# Helical contacts on a sulfur carrier protein

The molybdopterin synthase sulfur carrier subunit from Halobacteriales poses a problem of mixed chemistry. Its site joins strands bearing aromatic and small polar side chains to glycine-containing loops and charged helical residues, so a binder must bury surface without stranding polar groups.

Target sequence: MAGDDATVTVEFYGTVRDAIGEKAVERDVASGTSVGAALQAIARDHPDLSALLFTSEERLRPHVNISRNGVPVRELDGPETALEPDDTVTVAPSVSGGSGGAR

Starting binder, a 92-residue miniprotein: SNKRLAQLNFFLYVAKELINMYFNVMEDLRENRREARRERRRGRFGDRETREFYRREDRYFERRRRNLREDIEHIFRQFPEVREMIIELLNR

All structures and binding effects described here are computed, and none has been measured. Each round edits the parent, the best binder so far.

## The rim of the site

Round 1 makes E57Q/R64S in helix 2, where Glu57 and Arg64 form salt bridges with the target's Arg103 and Asp18, respectively. The variant scores level with the parent, which stays. Gln57 finds no lasting partner, while Ser64 hydrogen-bonds to Asp18. Neither bridge appears essential.

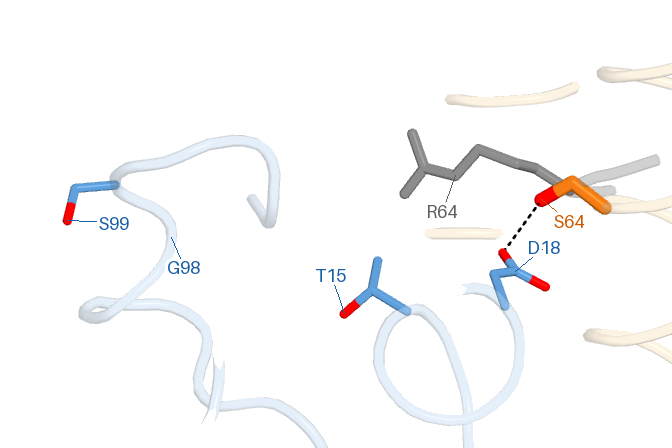
R64S near the target's Thr15 and Asp18, with the old side chain gray, the new one orange and target residues blue. Each close-up shows one of several predicted models, with close polar atoms joined by dashes; the text goes by what most predictions agree on, which may be fewer bonds.

Round 2, K3E/L18Q, moves to helix 1. Lys3 grazes the target's Asn69 and Val71, and Leu18 rests on its Tyr13. The prediction is essentially unchanged, and the edits are dropped. Glu3 lies against Val71 and Gln18 hydrogen-bonds to the target's Gly14 backbone, perhaps offsetting lost nonpolar contact.

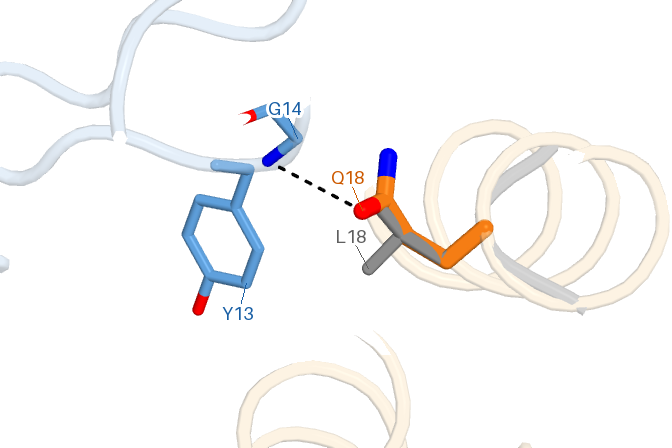
L18Q beside the target's Tyr13 and Gly14.

## Around the target's Arg17 and Asp18

In round 3, R64N/N67D replaces the arginine paired with the target's Asp18 and an asparagine that hydrogen-bonds to both Arg17 and Asp18. The variant scores far below the parent, with no reliable pose. Since position 64 tolerates serine, suspicion falls on Asp67, which would bring negative charge close to Asp18.

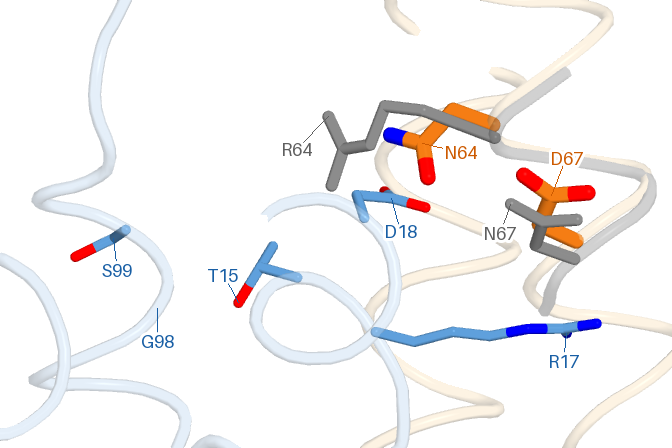
R64N/N67D near the target's Thr15, Arg17 and Asp18.

Round 4 tests E70V/D71E. Both original acids pair with the target's Arg17, and Asp71 also contacts its Tyr13, Lys23 and Gly14 backbone. This design comes out far behind in the prediction. Val70 has no stable contact, and Glu71 keeps the backbone hydrogen bond but sits near the target's like-charged Asp18. Losing both bridges to Arg17 is a plausible cause.

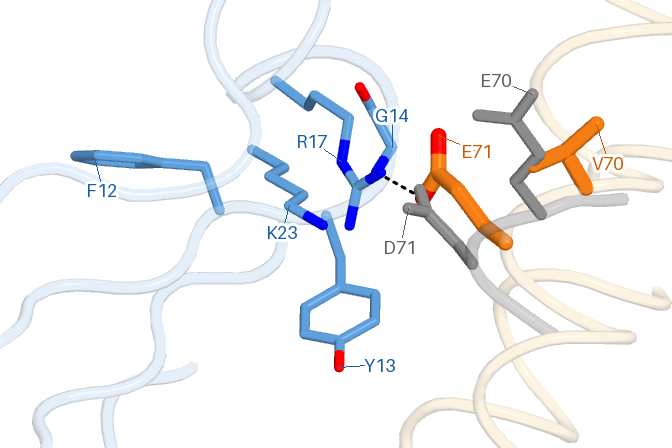
E70V/D71E with the target's Tyr13, Gly14, Arg17 and Lys23.

Round 5 combines A6K/N67I. Ala6 only brushes the target's Gly70 and Val71, while Asn67 makes its hydrogen bonds to Arg17 and Asp18. The variant is expected to be a stronger binder and becomes the parent. Lys6 forms a salt bridge with the target's Glu75, and Ile67 covers Gly14, Arg17 and Asp18. Even charged residues offer nonpolar carbon to pack against, which may suit isoleucine, but either edit could supply the gain.

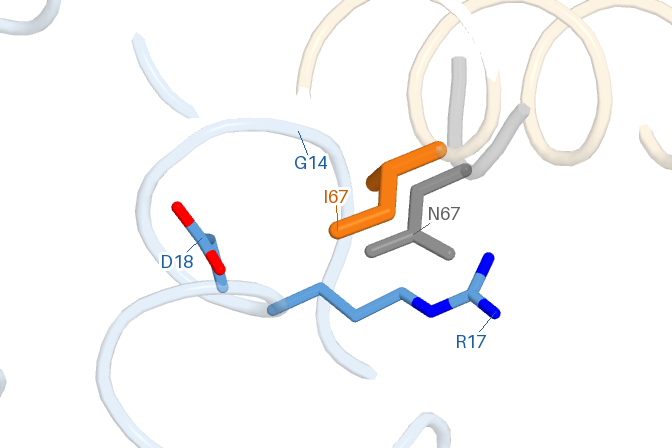
N67I against the target's Gly14, Arg17 and Asp18.

Round 6 introduces N20K/R64L. In the new parent, Asn20 touches the target's Val95 and Arg64 lies on its Thr15. The pair scores above the parent and is carried forward. Lys20 and Leu64 keep the same partners, so the contacts do not explain the gain, although leucine may suit threonine's methyl group.

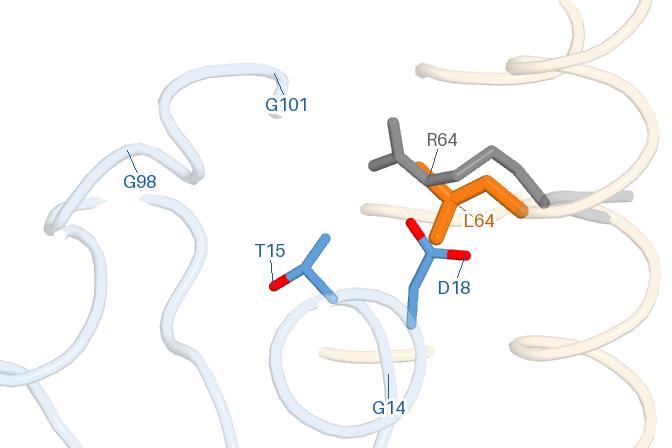
R64L near the target's Gly14, Thr15 and Asp18.

## Around the target's Tyr13

Round 7 makes F53E/H74D. Phe53 has no persistent target contact, whereas His74 leans on the target's Tyr13. The result is a predicted tie, so the parent remains. Glu53 stays uninvolved, Asp74 just reaches the target's Lys23, and the binder's Asp71 gains a bridge to that lysine. The histidine contact seems dispensable.

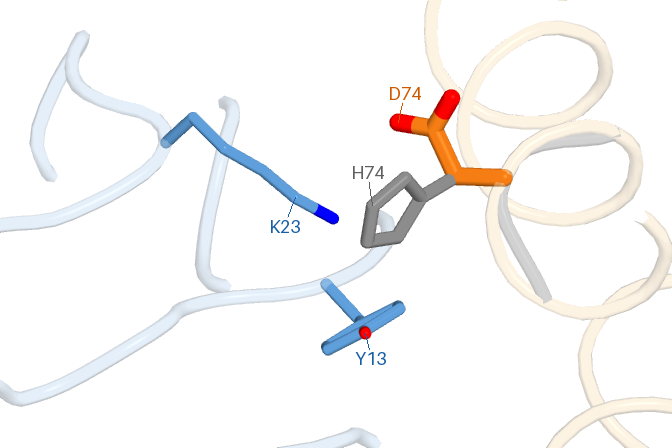
H74D with the target's Tyr13 and Lys23.

In round 8, L18T/D71T alters Leu18, which contacts the target's Tyr13 and Pro93, and Asp71, which engages its Tyr13, Gly14 and Arg17. The design is expected to be a much weaker binder and has no dependable pose. Threonine offers neither leucine's reach nor aspartate's charge, and either loss could matter.

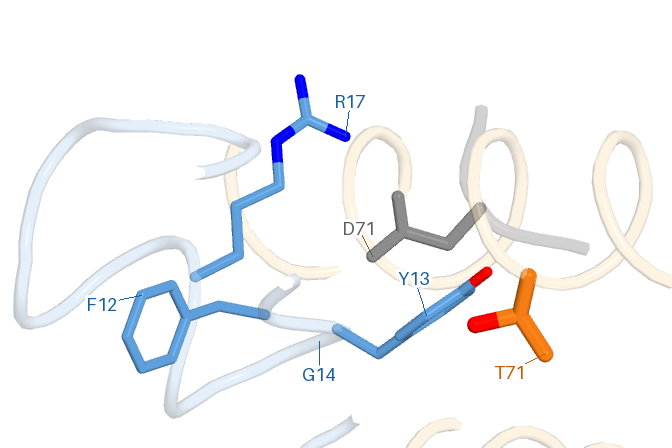
D71T, laid onto the parent's pose, near the target's Tyr13, Gly14 and Arg17.

Round 9, E70Y/D71S, exchanges the two acids that bridge to the target's Arg17. It scores far below the parent, and its placement is uncertain. Hydroxyl groups can hydrogen-bond but cannot balance arginine's charge, a likely explanation that echoes round 4.

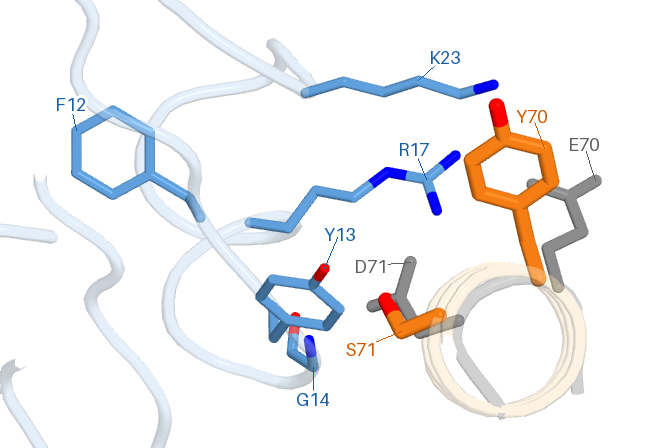
E70Y/D71S, overlaid on the parent's pose, with the target's Tyr13, Gly14 and Arg17.

Round 10 pairs Y13H/D71E. The binder's Tyr13 rests on the target's Asn65, and Asp71 sits among its Tyr13, Gly14 and Arg17. The variant falls far behind in the prediction, without a trustworthy pose. Glutamate preserves the charge, so side-chain length may matter at position 71, although the histidine could also be responsible.

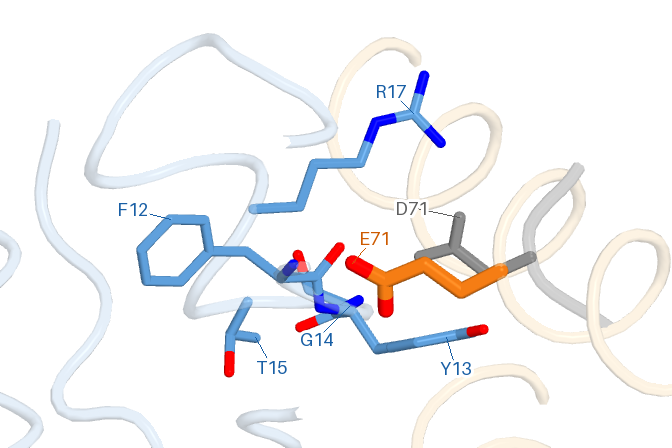
D71E, placed on the parent's pose, beside the target's Tyr13, Gly14 and Arg17.

Round 11 applies L18G/I75L to two residues that touch the target's Tyr13, with Leu18 also reaching Pro93. Much weaker binding is predicted, and no convincing pose emerges. Glycine removes the side chain and tends to destabilize helices, making it a likelier cause than the conservative edit at position 75.

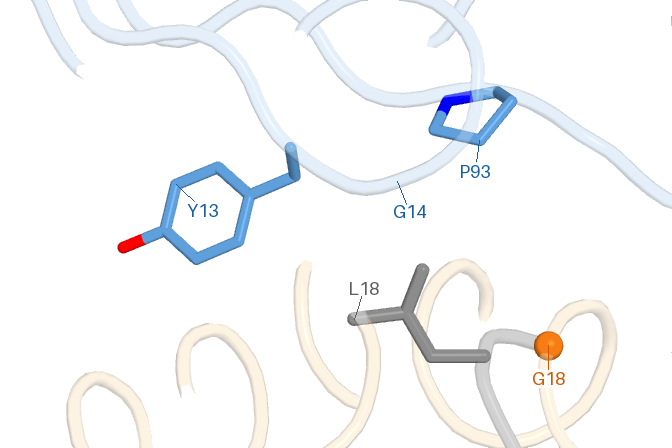
L18G, superposed on the parent's pose, near the target's Tyr13 and Pro93.

Round 12 tries L18W/I67Q, replacing that same leucine and the isoleucine covering the target's Gly14, Arg17 and Asp18. The variant scores far below the parent and cannot be placed with confidence. Tryptophan may crowd the site, and glutamine gives up a compact nonpolar contact. Among the replacements for Leu18, only the similarly sized glutamine appears in a tolerated variant.

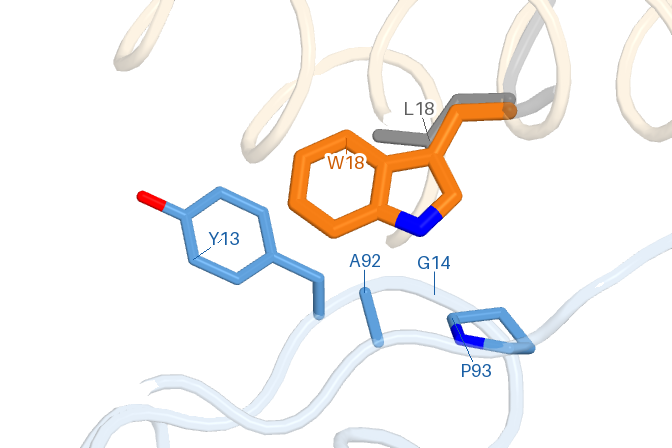
L18W, laid onto the parent's pose, with the target's Tyr13, Ala92 and Pro93.

## Helix 1 along the target's strands

Round 13 makes E17N/K20Q. The binder's Glu17 hydrogen-bonds to the backbone of the target's Val95, against which Lys20 rests. The prediction hardly moves, and the parent is retained. Both amides touch Val95, suggesting that this edge needs neither charge.

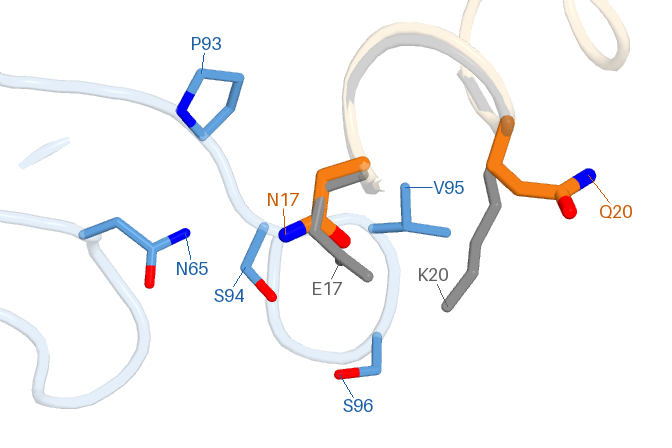
E17N/K20Q near the target's Pro93, Ser94 and Val95.

In round 14, F11K/E70T changes a ring lying on the target's Tyr13 and Thr90 and an acid paired with its Arg17. The design comes out far behind in the prediction. Lys11 bridges to the target's Glu11 and hydrogen-bonds to Tyr13, but Thr70 scarcely reaches Arg17, and the binder's Lys6 loses its salt bridge. The new polar bonds apparently cannot replace what is surrendered.

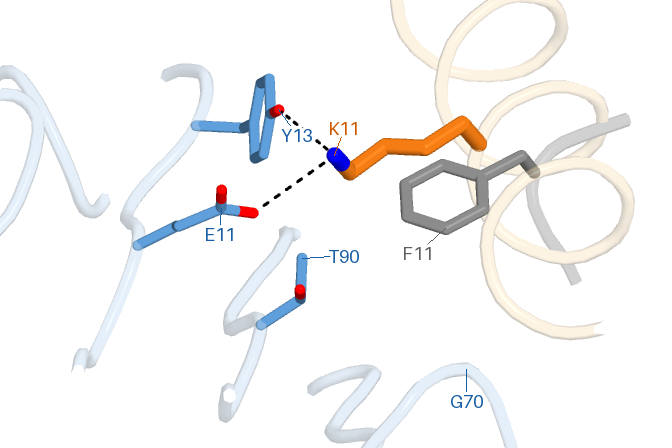
F11K with the target's Glu11, Tyr13 and Thr90.

Round 15 tests F10S/I67N. Phe10 spans the target's Asn65, Ile66, Ser67, Pro72 and Thr90, and Ile67 covers its Gly14, Arg17 and Asp18. The variant is expected to be a far weaker binder. The pose shifts, with Ser10 touching the target's Thr88 and hydrogen-bonding to its Gly70 backbone, while Asn67 bonds to Asp18 again. Because the starting binder also carries Asn67, losing the ring is probably the greater cost.

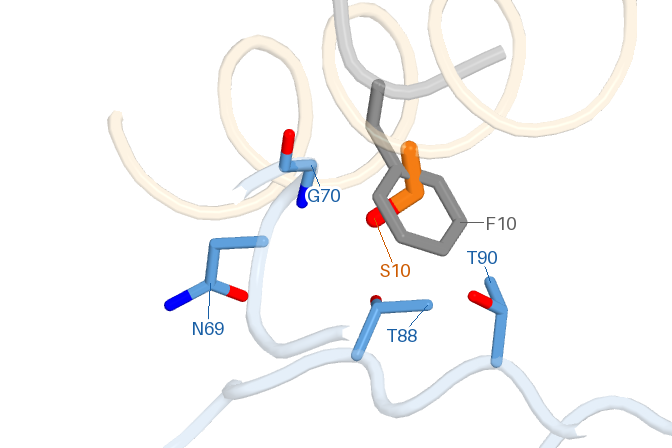
F10S near the target's Gly70, Thr88 and Thr90, with the old binder laid onto the new pose.

Round 16 makes Q7H/F10Y, altering the glutamine on the target's Gly70 and the phenylalanine spanning its strands. The variant scores below the parent. His7 still meets Gly70, and Tyr10 keeps most of the ring's contacts while hydrogen-bonding to the backbones of the target's Asn65 and Thr90. Burying a hydroxyl may cost more than these bonds return, though the histidine's effect is not isolated.

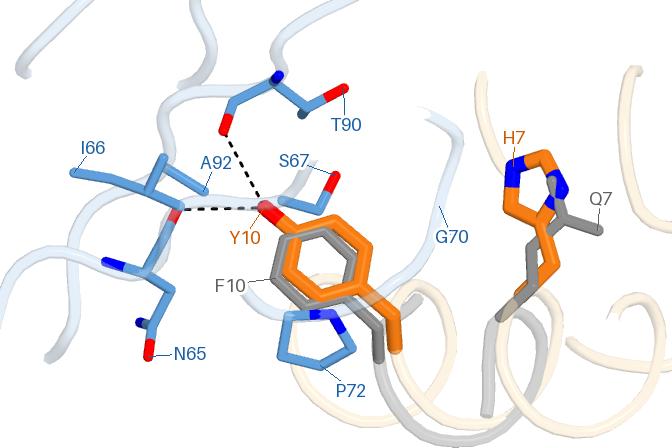
Q7H/F10Y with the target's Asn65, Ser67, Gly70, Pro72 and Thr90.

## What the target asks of a binder

The best design is the product of round 6, carrying A6K/N20K/R64L/N67I. It scores far above the starting binder, and its interface is modelled with confidence.

Final binder: SNKRLKQLNFFLYVAKELIKMYFNVMEDLRENRREARRERRRGRFGDRETREFYRREDRYFERLRRILREDIEHIFRQFPEVREMIIELLNR

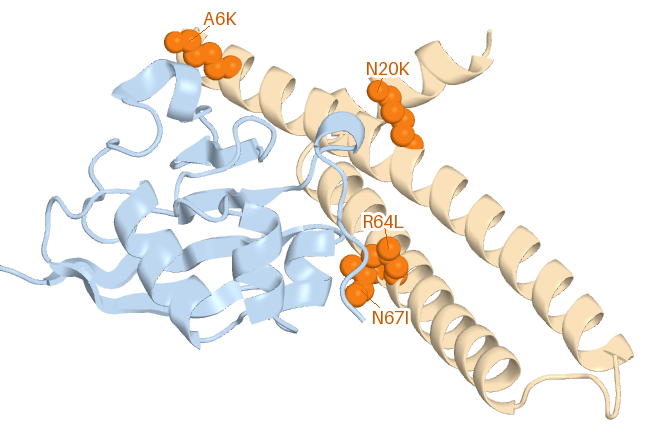
The final complex, with the target pale blue, the binder pale orange and side chains that differ from the start as orange spheres.

Because every round pairs edits, preferences at single positions remain inferences. On helix 1, the predictions favor phenylalanine at positions 10 and 11 against the target's strands, and a medium-sized side chain such as Leu18 beside its Tyr13 and Pro93. On helix 2, they favor Glu70 and the short Asp71 facing the target's Arg17, with nonpolar Leu64 and Ile67 over its Thr15 and Gly14. The binder's Lys6 usefully complements the target's Glu75, while binder positions 3, 17, 20, 53, 57 and 74 appear more permissive.

The predictions discourage neutralizing the acids at 70 and 71, lengthening Asp71 or bringing negative charge toward the target's Asp18. They also weigh against very small or bulky residues at binder position 18, and against trading the phenylalanines for polar side chains, even ones that gain hydrogen bonds.